Case study: a nanobody against an HxlR family transcriptional regulator from Methanococcus maripaludis

The target was the DNA-binding HxlR family transcriptional regulator of Methanococcus maripaludis, or possibly one domain of it.

Target sequence: MILKLINKKHVKEILYLLNSADELYFAEICKNIPEAHNGSINRTLQELYDFKMVSKREEGTTKLSKTFYSISILGMESLKFYELEEKLEEKYCTNGPII

Starting nanobody sequence: QVQLVESGGGLVQAGGSLRLSCAASGFTISDRKMWWYRQAPGKEREWVAAINGRSGDTWYADSVKGRFTISRDNAKNTVYLQMNSLKPEDTAVYYCNVGTLDPRYPGGRYWGQGTQVTVSA

Predicted structure:
Amino acid sequence: MILKLINKKHVKEILYLLNSADELYFAEICKNIPEAHNGSINRTLQELYDFKMVSKREEGTTKLSKTFYSISILGMESLKFYELEEKLEEKYCTNGPII
Amino acid sequence: QVQLVESGGGLVQAGGSLRLSCAASGFTISDRKMWWYRQAPGKEREWVAAINGRSGDTWYADSVKGRFTISRDNAKNTVYLQMNSLKPEDTAVYYCNVGTLDPRYPGGRYWGQGTQVTVSA
């Protein structure tokens, strides 16, 4: 389940972006991933929220509210999968014989 | 240059209290989510607490809820961990950390050097 979610398009970029921030509005997240359509980012954030990899906080006036996204402990710990992938590829997937 | 310096660790008897400090330099903590982790001998580093910069919202690991309080003083650029009702299983090196996009820091986080907390029976 986790491996399936973190391999989906834009998930890595979203999690690292939120890892580097306190919290971000939806529009701020979209600005930082300009190659993605806003609808795709929104659906991905909803999946991350449903899986408890991000948290939401509502803030705003009576007519306008903004949703802030922040990385959760599950989201932050899940970055270890990307780190392990990079380490294994660097160490063992270089040009060289199969060992 | 970003630095995080933990202090306030020491030896304390079970049931006692300690207050850890994490002094930050090179960035402003009021705009960052700040984290406490700990590592007991022979164990993996584990999360303890977190605090949002803007909202001030806090989160705690189940093992410390009701006993530990994370807080901060933005004027001193310092994060605190108040640890009450300490138990021997709280014995660990305690670290603070913050996330970064700086490519010079693989893994995307700055870590402090840690402060030792030892809780005797």

Residues are numbered sequentially along each chain. All structures and outcomes here were computed: a structure prediction model's confidence in the interface served to judge changes in binding, and nothing was measured in the laboratory.

The first candidate carried D57E/G99R/R109H, one replacement in the second binding loop (CDR2) and two in the third (CDR3). The D57E/G99R/R109H variant was predicted to bind the target much less tightly than the running best, which was still the starting design. Binder R109 had hydrogen-bonded to the target's N19 and packed against its M76, while D57 and G99 had made only slight contact. The model no longer placed the binder with confidence. Histidine is shorter than arginine and mostly uncharged, which may have mattered, but the three replacements cannot be separated.

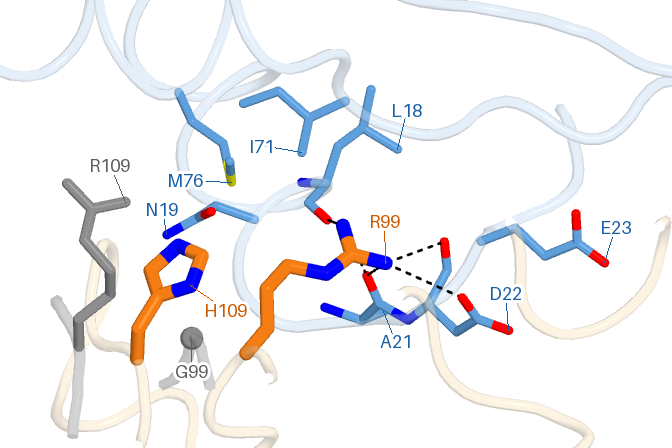
Close-up of G99R and R109H, with the old side chains gray, the new ones orange and the target's residues, including N19, D22 and M76, blue. Only one of the repeated predictions is pictured each time, with dashes for its possible hydrogen bonds; a bond that most other predictions lack is treated as absent in the text.

The next candidate changed CDR3 alone, with R109A. The R109A mutant was predicted to bind the target far less avidly than the running best. The arginine's hydrogen bond to the target's N19 and its packing on M76 were both at stake, and no reliable pose emerged without them. Alanine's single methyl group can neither hydrogen-bond nor reach as far as arginine, which probably explains the result. As the only replacement made, it tied the large loss to this position.

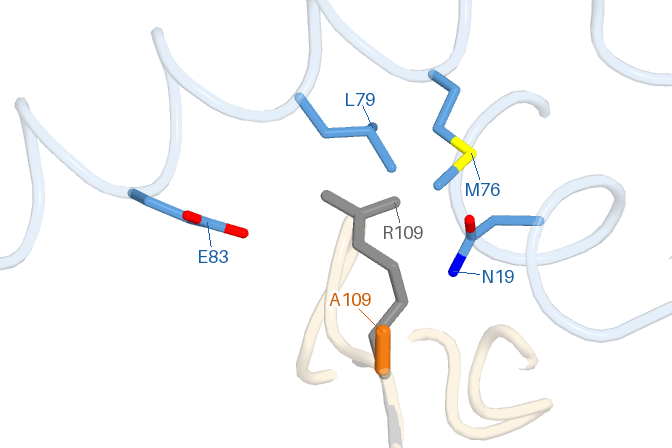
Close-up of R109A laid onto the earlier design's pose, with the target's N19, M76, L79 and E83.

L101N, also in CDR3, followed. For the L101N variant the prediction was a binder likely tighter than the running best. Leucine had packed on the target's S20, a polar partner for a greasy side chain. Asparagine hydrogen-bonded to S20 and to the backbone of Y16, and also packed on Y16. The polar side chain probably suited this polar patch better, although binder N52 lost its packing on the target's D22. L101N was carried forward.

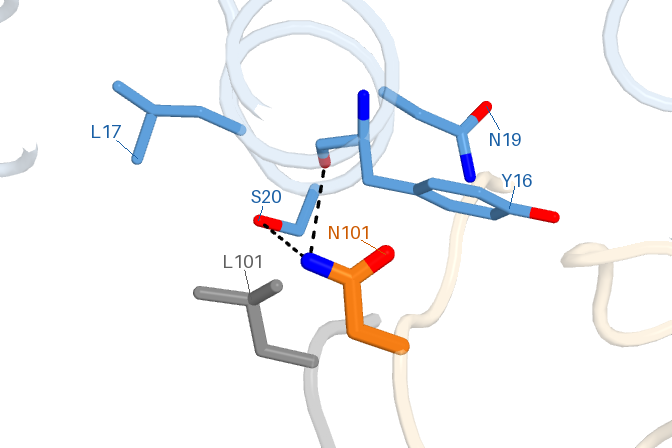
Close-up of L101N, with the target's Y16, L17, N19 and S20.

K33E/G107R/R109N came next, with one replacement in the first loop (CDR1) and two in CDR3. In comparison to the running best, the binder carrying K33E/G107R/R109N showed a large predicted loss of affinity for the target. K33 had hydrogen-bonded to the target's S70 and to the backbone of I71, G107 had used its own backbone to bond E83, and R109 had packed on M76. None of these contacts could be traced in a dependable model afterward. Two of the replacements removed positive charge, a possible cause, but the contributions remain mixed.

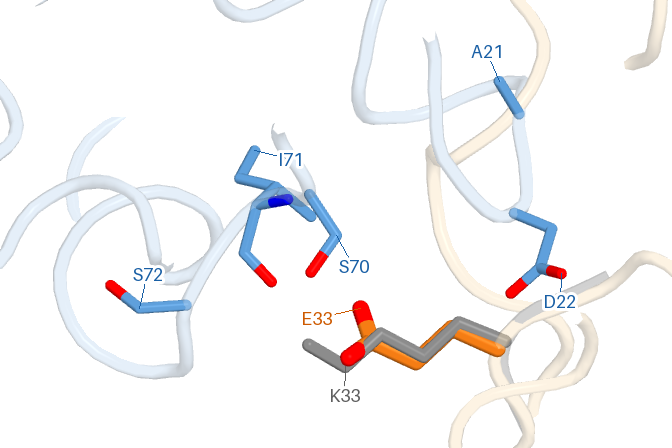
Close-up of K33E laid onto the earlier design's pose, with the target's A21, D22, S70, I71 and S72.

The following candidate combined D31L in CDR1 with N52T and G53S in CDR2. With D31L/N52T/G53S made, the binder was expected to bind the target much worse. D31 and G53 had both held the target's D22 through their own backbones, and N52 had lightly touched D22, E23 and S70. The new arrangement could not be modelled confidently. Leucine brought a greasy side chain to an acidic, polar patch, which may have hurt, but the group does not show which replacement was responsible.

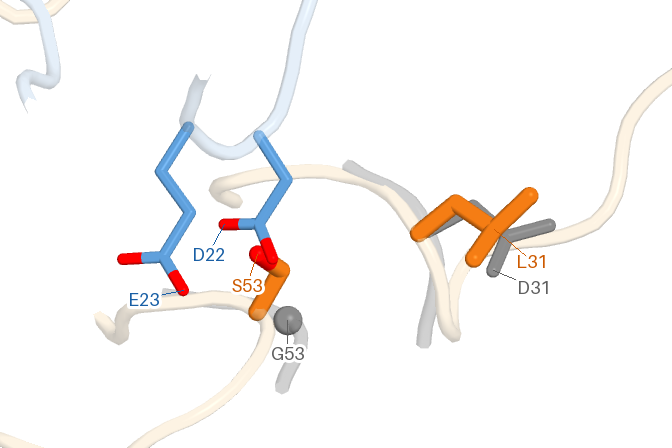
Close-up of D31L and G53S laid onto the earlier design's pose, with the target's D22 and E23.

R54Y then changed CDR2 by itself. The R54Y variant was predicted to bind the target less tightly than the running best. The backbone of R54 had hydrogen-bonded to the target's D22. Tyrosine instead packed on R57 and hydrogen-bonded to E59, and the binder shifted. Binder R32 gained a salt bridge to D22, but D31 lost its backbone pairing there and K33 lost its bond to S70. The new contacts apparently did not repay the old ones, perhaps because tyrosine lacks arginine's positive charge beside an acidic patch.

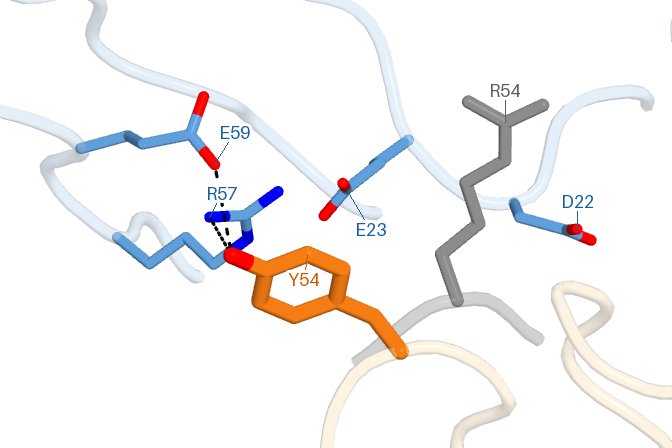
Close-up of R54Y, with the target's D22, E23, R57 and E59.

The next candidate paired D31R in CDR1 with S55E in CDR2. The D31R/S55E mutant was predicted to bind the target less avidly than the running best. D31 had paired backbone to backbone with the target's D22, whereas R31 only grazed it. S55 had packed on the target's R57, but E55 held no lasting contact. Opposite charges at both sites might have looked favorable, yet neither formed a salt bridge in the model. K33 also lost its bond to S70, and the two replacements cannot be judged apart.

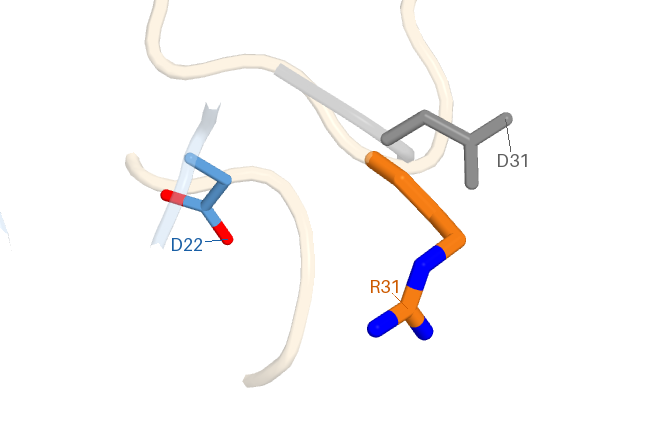
Close-up of D31R, with the target's D22.

D31Y/G107V joined a CDR1 replacement to one in CDR3. For the D31Y/G107V variant the prediction was a binder likely far looser than the running best. D31 and G107 had both worked through their backbones, the first with the target's D22 and the second with E83. Both replacements were bulkier than the originals, and crowding may have disturbed those backbone contacts. With no trustworthy pose to inspect, that remains a guess.

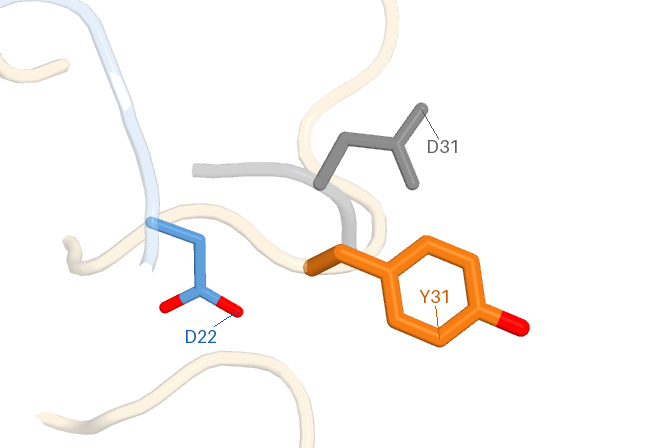
Close-up of D31Y laid onto the earlier design's pose, with the target's D22.

Next came D31T in CDR1, G53N in CDR2 and T100H in CDR3, made together. In comparison to the running best, the binder carrying D31T/G53N/T100H showed a predicted gain in affinity for the target. T31 and N53 kept the backbone bonds to the target's D22 that their predecessors had made, while H100 stayed only lightly in touch with N19 and S20. Elsewhere, N52 bonded to S70 and R54 packed on F68. Removing aspartate's negative charge from beside D22 may have helped, though the gain belongs to the group. All three replacements joined L101N in the running best.

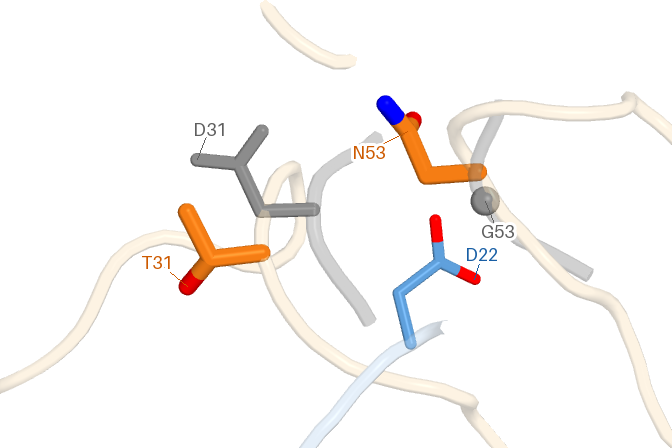
Close-up of D31T and G53N, with the target's D22.

R109Y returned to CDR3 as a single replacement. With R109Y made, the binder was expected to bind the target much worse. R109 had been packing on the target's M76, and the tyrosine version gave no convincing pose. Tyrosine is large enough to pack on a methionine, so size alone seems not to be enough here. The missing positive charge is a likely reason.

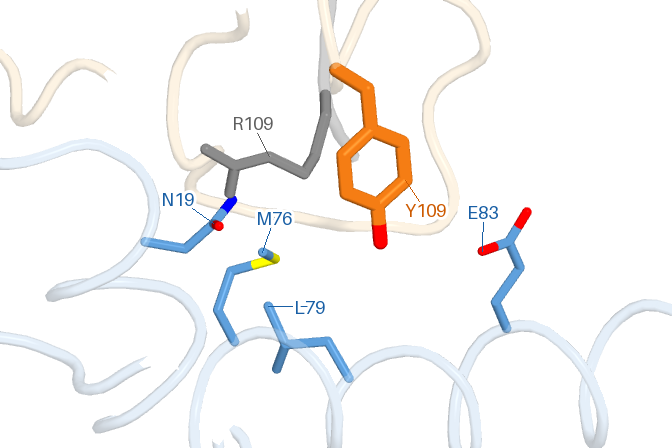
Close-up of R109Y laid onto the earlier design's pose, with the target's N19, M76, L79 and E83.

N52L in CDR2 and G99D in CDR3 were tried together. The N52L/G99D variant was predicted to bind the target far less tightly than the running best. N52 had packed on the target's D22 and hydrogen-bonded to S70. Leucine's side chain cannot form that bond, a plausible part of the loss. G99 had only brushed N19 and S20, so its contacts say little about what aspartate did there. The model offered no firm placement to settle the matter.

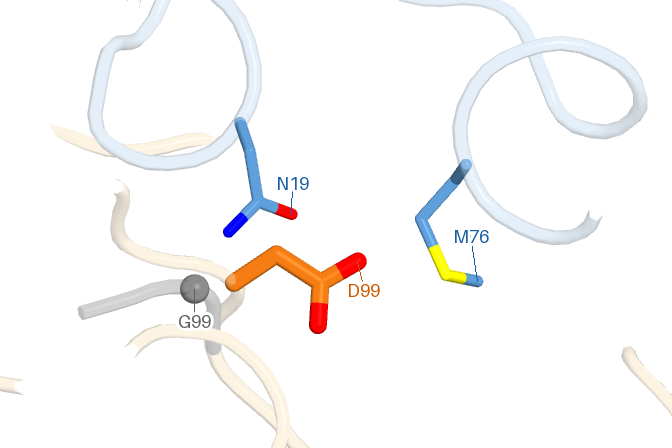
Close-up of G99D laid onto the earlier design's pose, with the target's N19 and M76.

The next candidate carried T31I in CDR1, S55N in CDR2 and G108Y in CDR3. The T31I/S55N/G108Y mutant was predicted to bind the target less avidly than the running best. The binder settled in a different pose, where I31 packed on the target's L24 and N32. Gone were T31's backbone pairing with D22, S55's packing on R57 and G108's backbone bond to N19. Isoleucine's greasy side chain may have favored the move toward L24, but any of the three could have contributed.

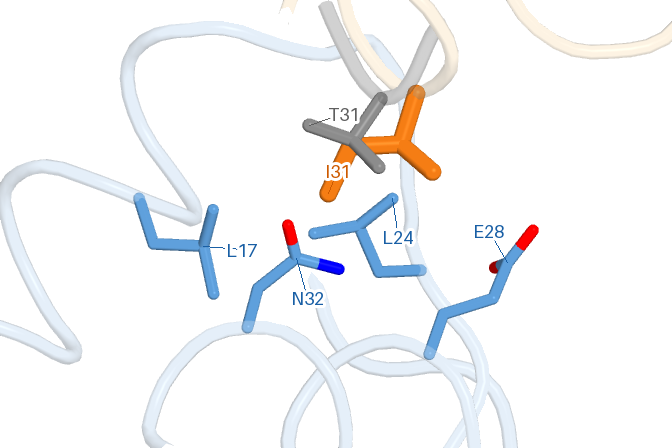
Close-up of T31I, with the old binder laid onto the new pose and the target's L17, L24, E28 and N32.

R54N in CDR2 was then combined with P106T and R109F in CDR3. For the R54N/P106T/R109F variant the prediction was a binder likely much looser than the running best. R54 had bonded to the target's D22 through its backbone and packed on E23 and F68, P106 had packed on Y16, and R109 on M76. No believable pose replaced them. Two positive charges disappeared at once, a probable weakness, though the effect of P106T cannot be read separately.

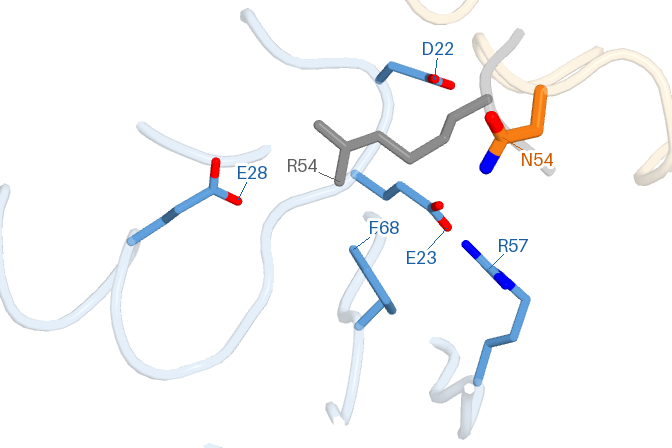
Close-up of R54N laid onto the earlier design's pose, with the target's D22, E23, E28, R57 and F68.

K33F/N53R/P106K touched all three binding loops. In comparison to the running best, the binder carrying K33F/N53R/P106K showed a large predicted loss of affinity for the target. K33 had bonded to the target's S70 and to the backbone of I71, N53 had held D22 through its backbone, and P106 had packed on Y16. The modelled interface was no longer dependable. Phenylalanine cannot make the lysine side chain's hydrogen bonds, which may account for some of the loss.

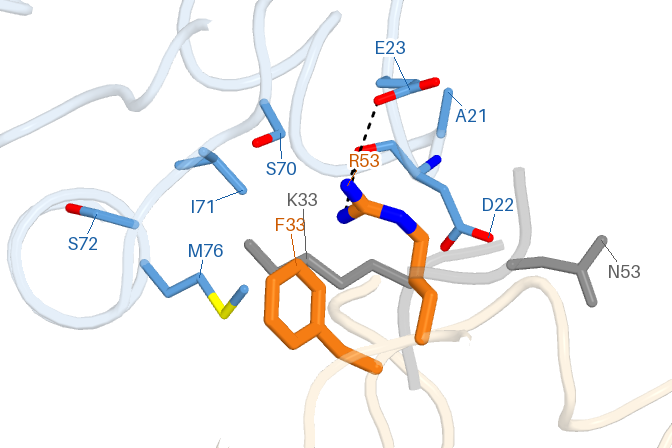
Close-up of K33F and N53R, with the target's A21, D22, E23, S70, I71, S72 and M76.

R54K, a single CDR2 replacement, came next. With R54K made, the binder was expected to bind the target about equally well. Lysine kept the backbone bond to the target's D22 and the packing on E23, but not the packing on F68. Among other small changes, P106 lost its contact with Y16 and R32 packed on S20. Keeping the positive charge beside acidic residues probably preserved the fit. The running best kept R54.

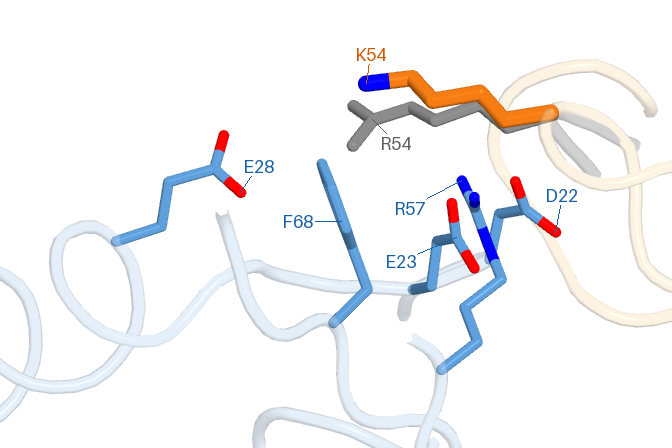
Close-up of R54K, with the target's D22, E23, E28, R57 and F68.

D57S in CDR2 and Y105H in CDR3 formed the next candidate. The D57S/Y105H variant was predicted to bind the target more tightly than the running best. S57 touched the target's R57 as lightly as D57 had, and position 105 made no lasting contact before or after. The differences lay elsewhere: N52 exchanged its bond to S70 for one to E23, and R54 formed a salt bridge with E28. The direct contacts of the two new residues do not explain the gain. Both replacements were carried forward.

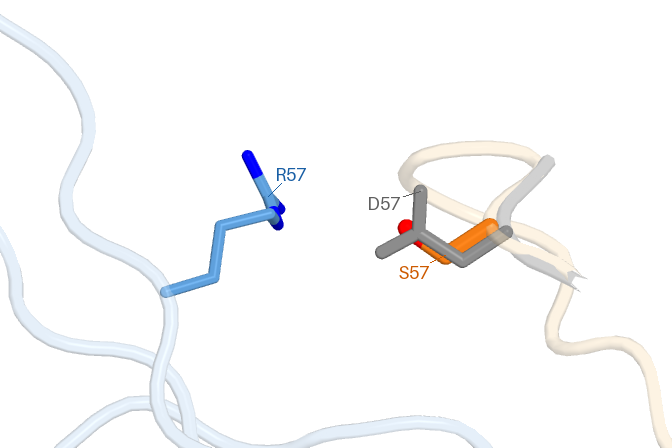
Close-up of D57S, with the target's R57.

R32S in CDR1 was paired with P106M in CDR3. The R32S/P106M mutant was predicted to bind the target less avidly than the running best. R32 had packed on the target's S20 and hydrogen-bonded to its backbone, while S32 merely skimmed D22. P106 had packed on Y16, but M106 made only faint contact with E83. The salt bridge from R54 to E28 also vanished. Serine is probably too short to replace arginine's reach, though P106M may share the blame.

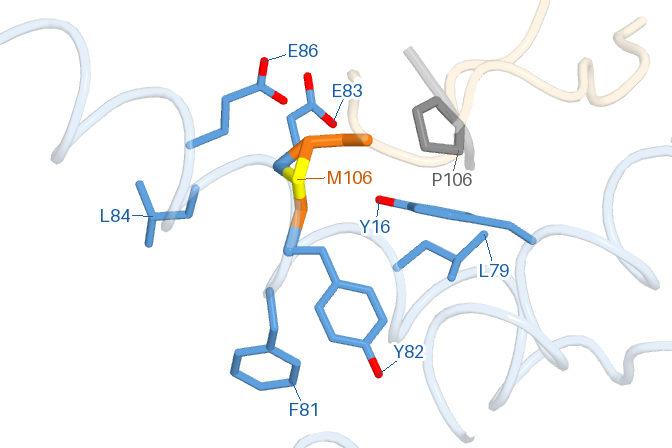
Close-up of P106M, with the old binder laid onto the new pose and the target's Y16, L79, F81, Y82, E83, L84 and E86.

The last candidate was R109K, in CDR3. For the R109K variant the prediction was a binder likely on par with the running best. Lysine still packed on the target's M76 but lost the hydrogen bond to N19. N52's bond to E23 and R54's salt bridge to E28 disappeared as well, with little predicted cost. Lysine shares arginine's length and positive charge, which probably kept the position working. The running best stayed unchanged.

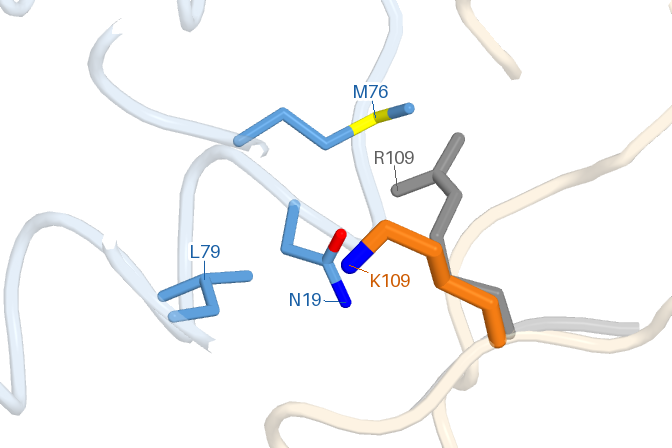
Close-up of R109K, with the target's N19, M76 and L79.

The best candidate overall was therefore the one that introduced D57S/Y105H, on top of L101N and D31T/G53N/T100H. It was predicted to bind far more tightly than the starting design.

Final nanobody sequence: QVQLVESGGGLVQAGGSLRLSCAASGFTISTRKMWWYRQAPGKEREWVAAINNRSGSTWYADSVKGRFTISRDNAKNTVYLQMNSLKPEDTAVYYCNVGHNDPRHPGGRYWGQGTQVTVSA

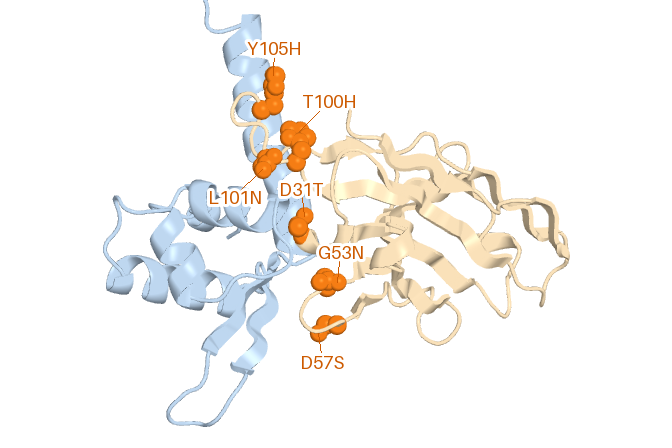
The whole final complex, with the target pale blue, the binder pale orange and the side chains that differ from the start shown as orange spheres.

Taken together, the predictions favor a long, positively charged side chain at binder position 109, beside the target's N19 and M76. Lysine matched arginine there, while alanine and tyrosine, each tested alone, were far worse. Position 54, near D22, E23 and E28, also favors positive charge: lysine held level and tyrosine lost ground. At position 101, asparagine is preferred to leucine, in keeping with the polar contacts offered by S20 and the backbone of Y16.

Other lessons are less certain because replacements came together. Keeping K33 is prudent, since it bonds to S70 and the backbone of I71, and both candidates that replaced it did far worse. Threonine at 31 and asparagine at 53 belonged to a successful group and preserved backbone bonds to D22. Leucine, arginine, tyrosine and isoleucine at 31 all appeared in weaker candidates. Changes at G99, G107 and P106 also came only in losing groups, so they call for caution rather than a firm ban. W35, Y37 and W47 pack around I73 and M76 in the final model. They were never replaced, so keeping these aromatic residues is sensible but untested.

In short, the predictions favor a binder that sets positive charge near the target's acidic patch, polar groups against S20 and S70, and aromatic residues over I73 and M76. They advise against trading the arginines at 54 and 109 for uncharged side chains, or disturbing the backbone contacts with D22.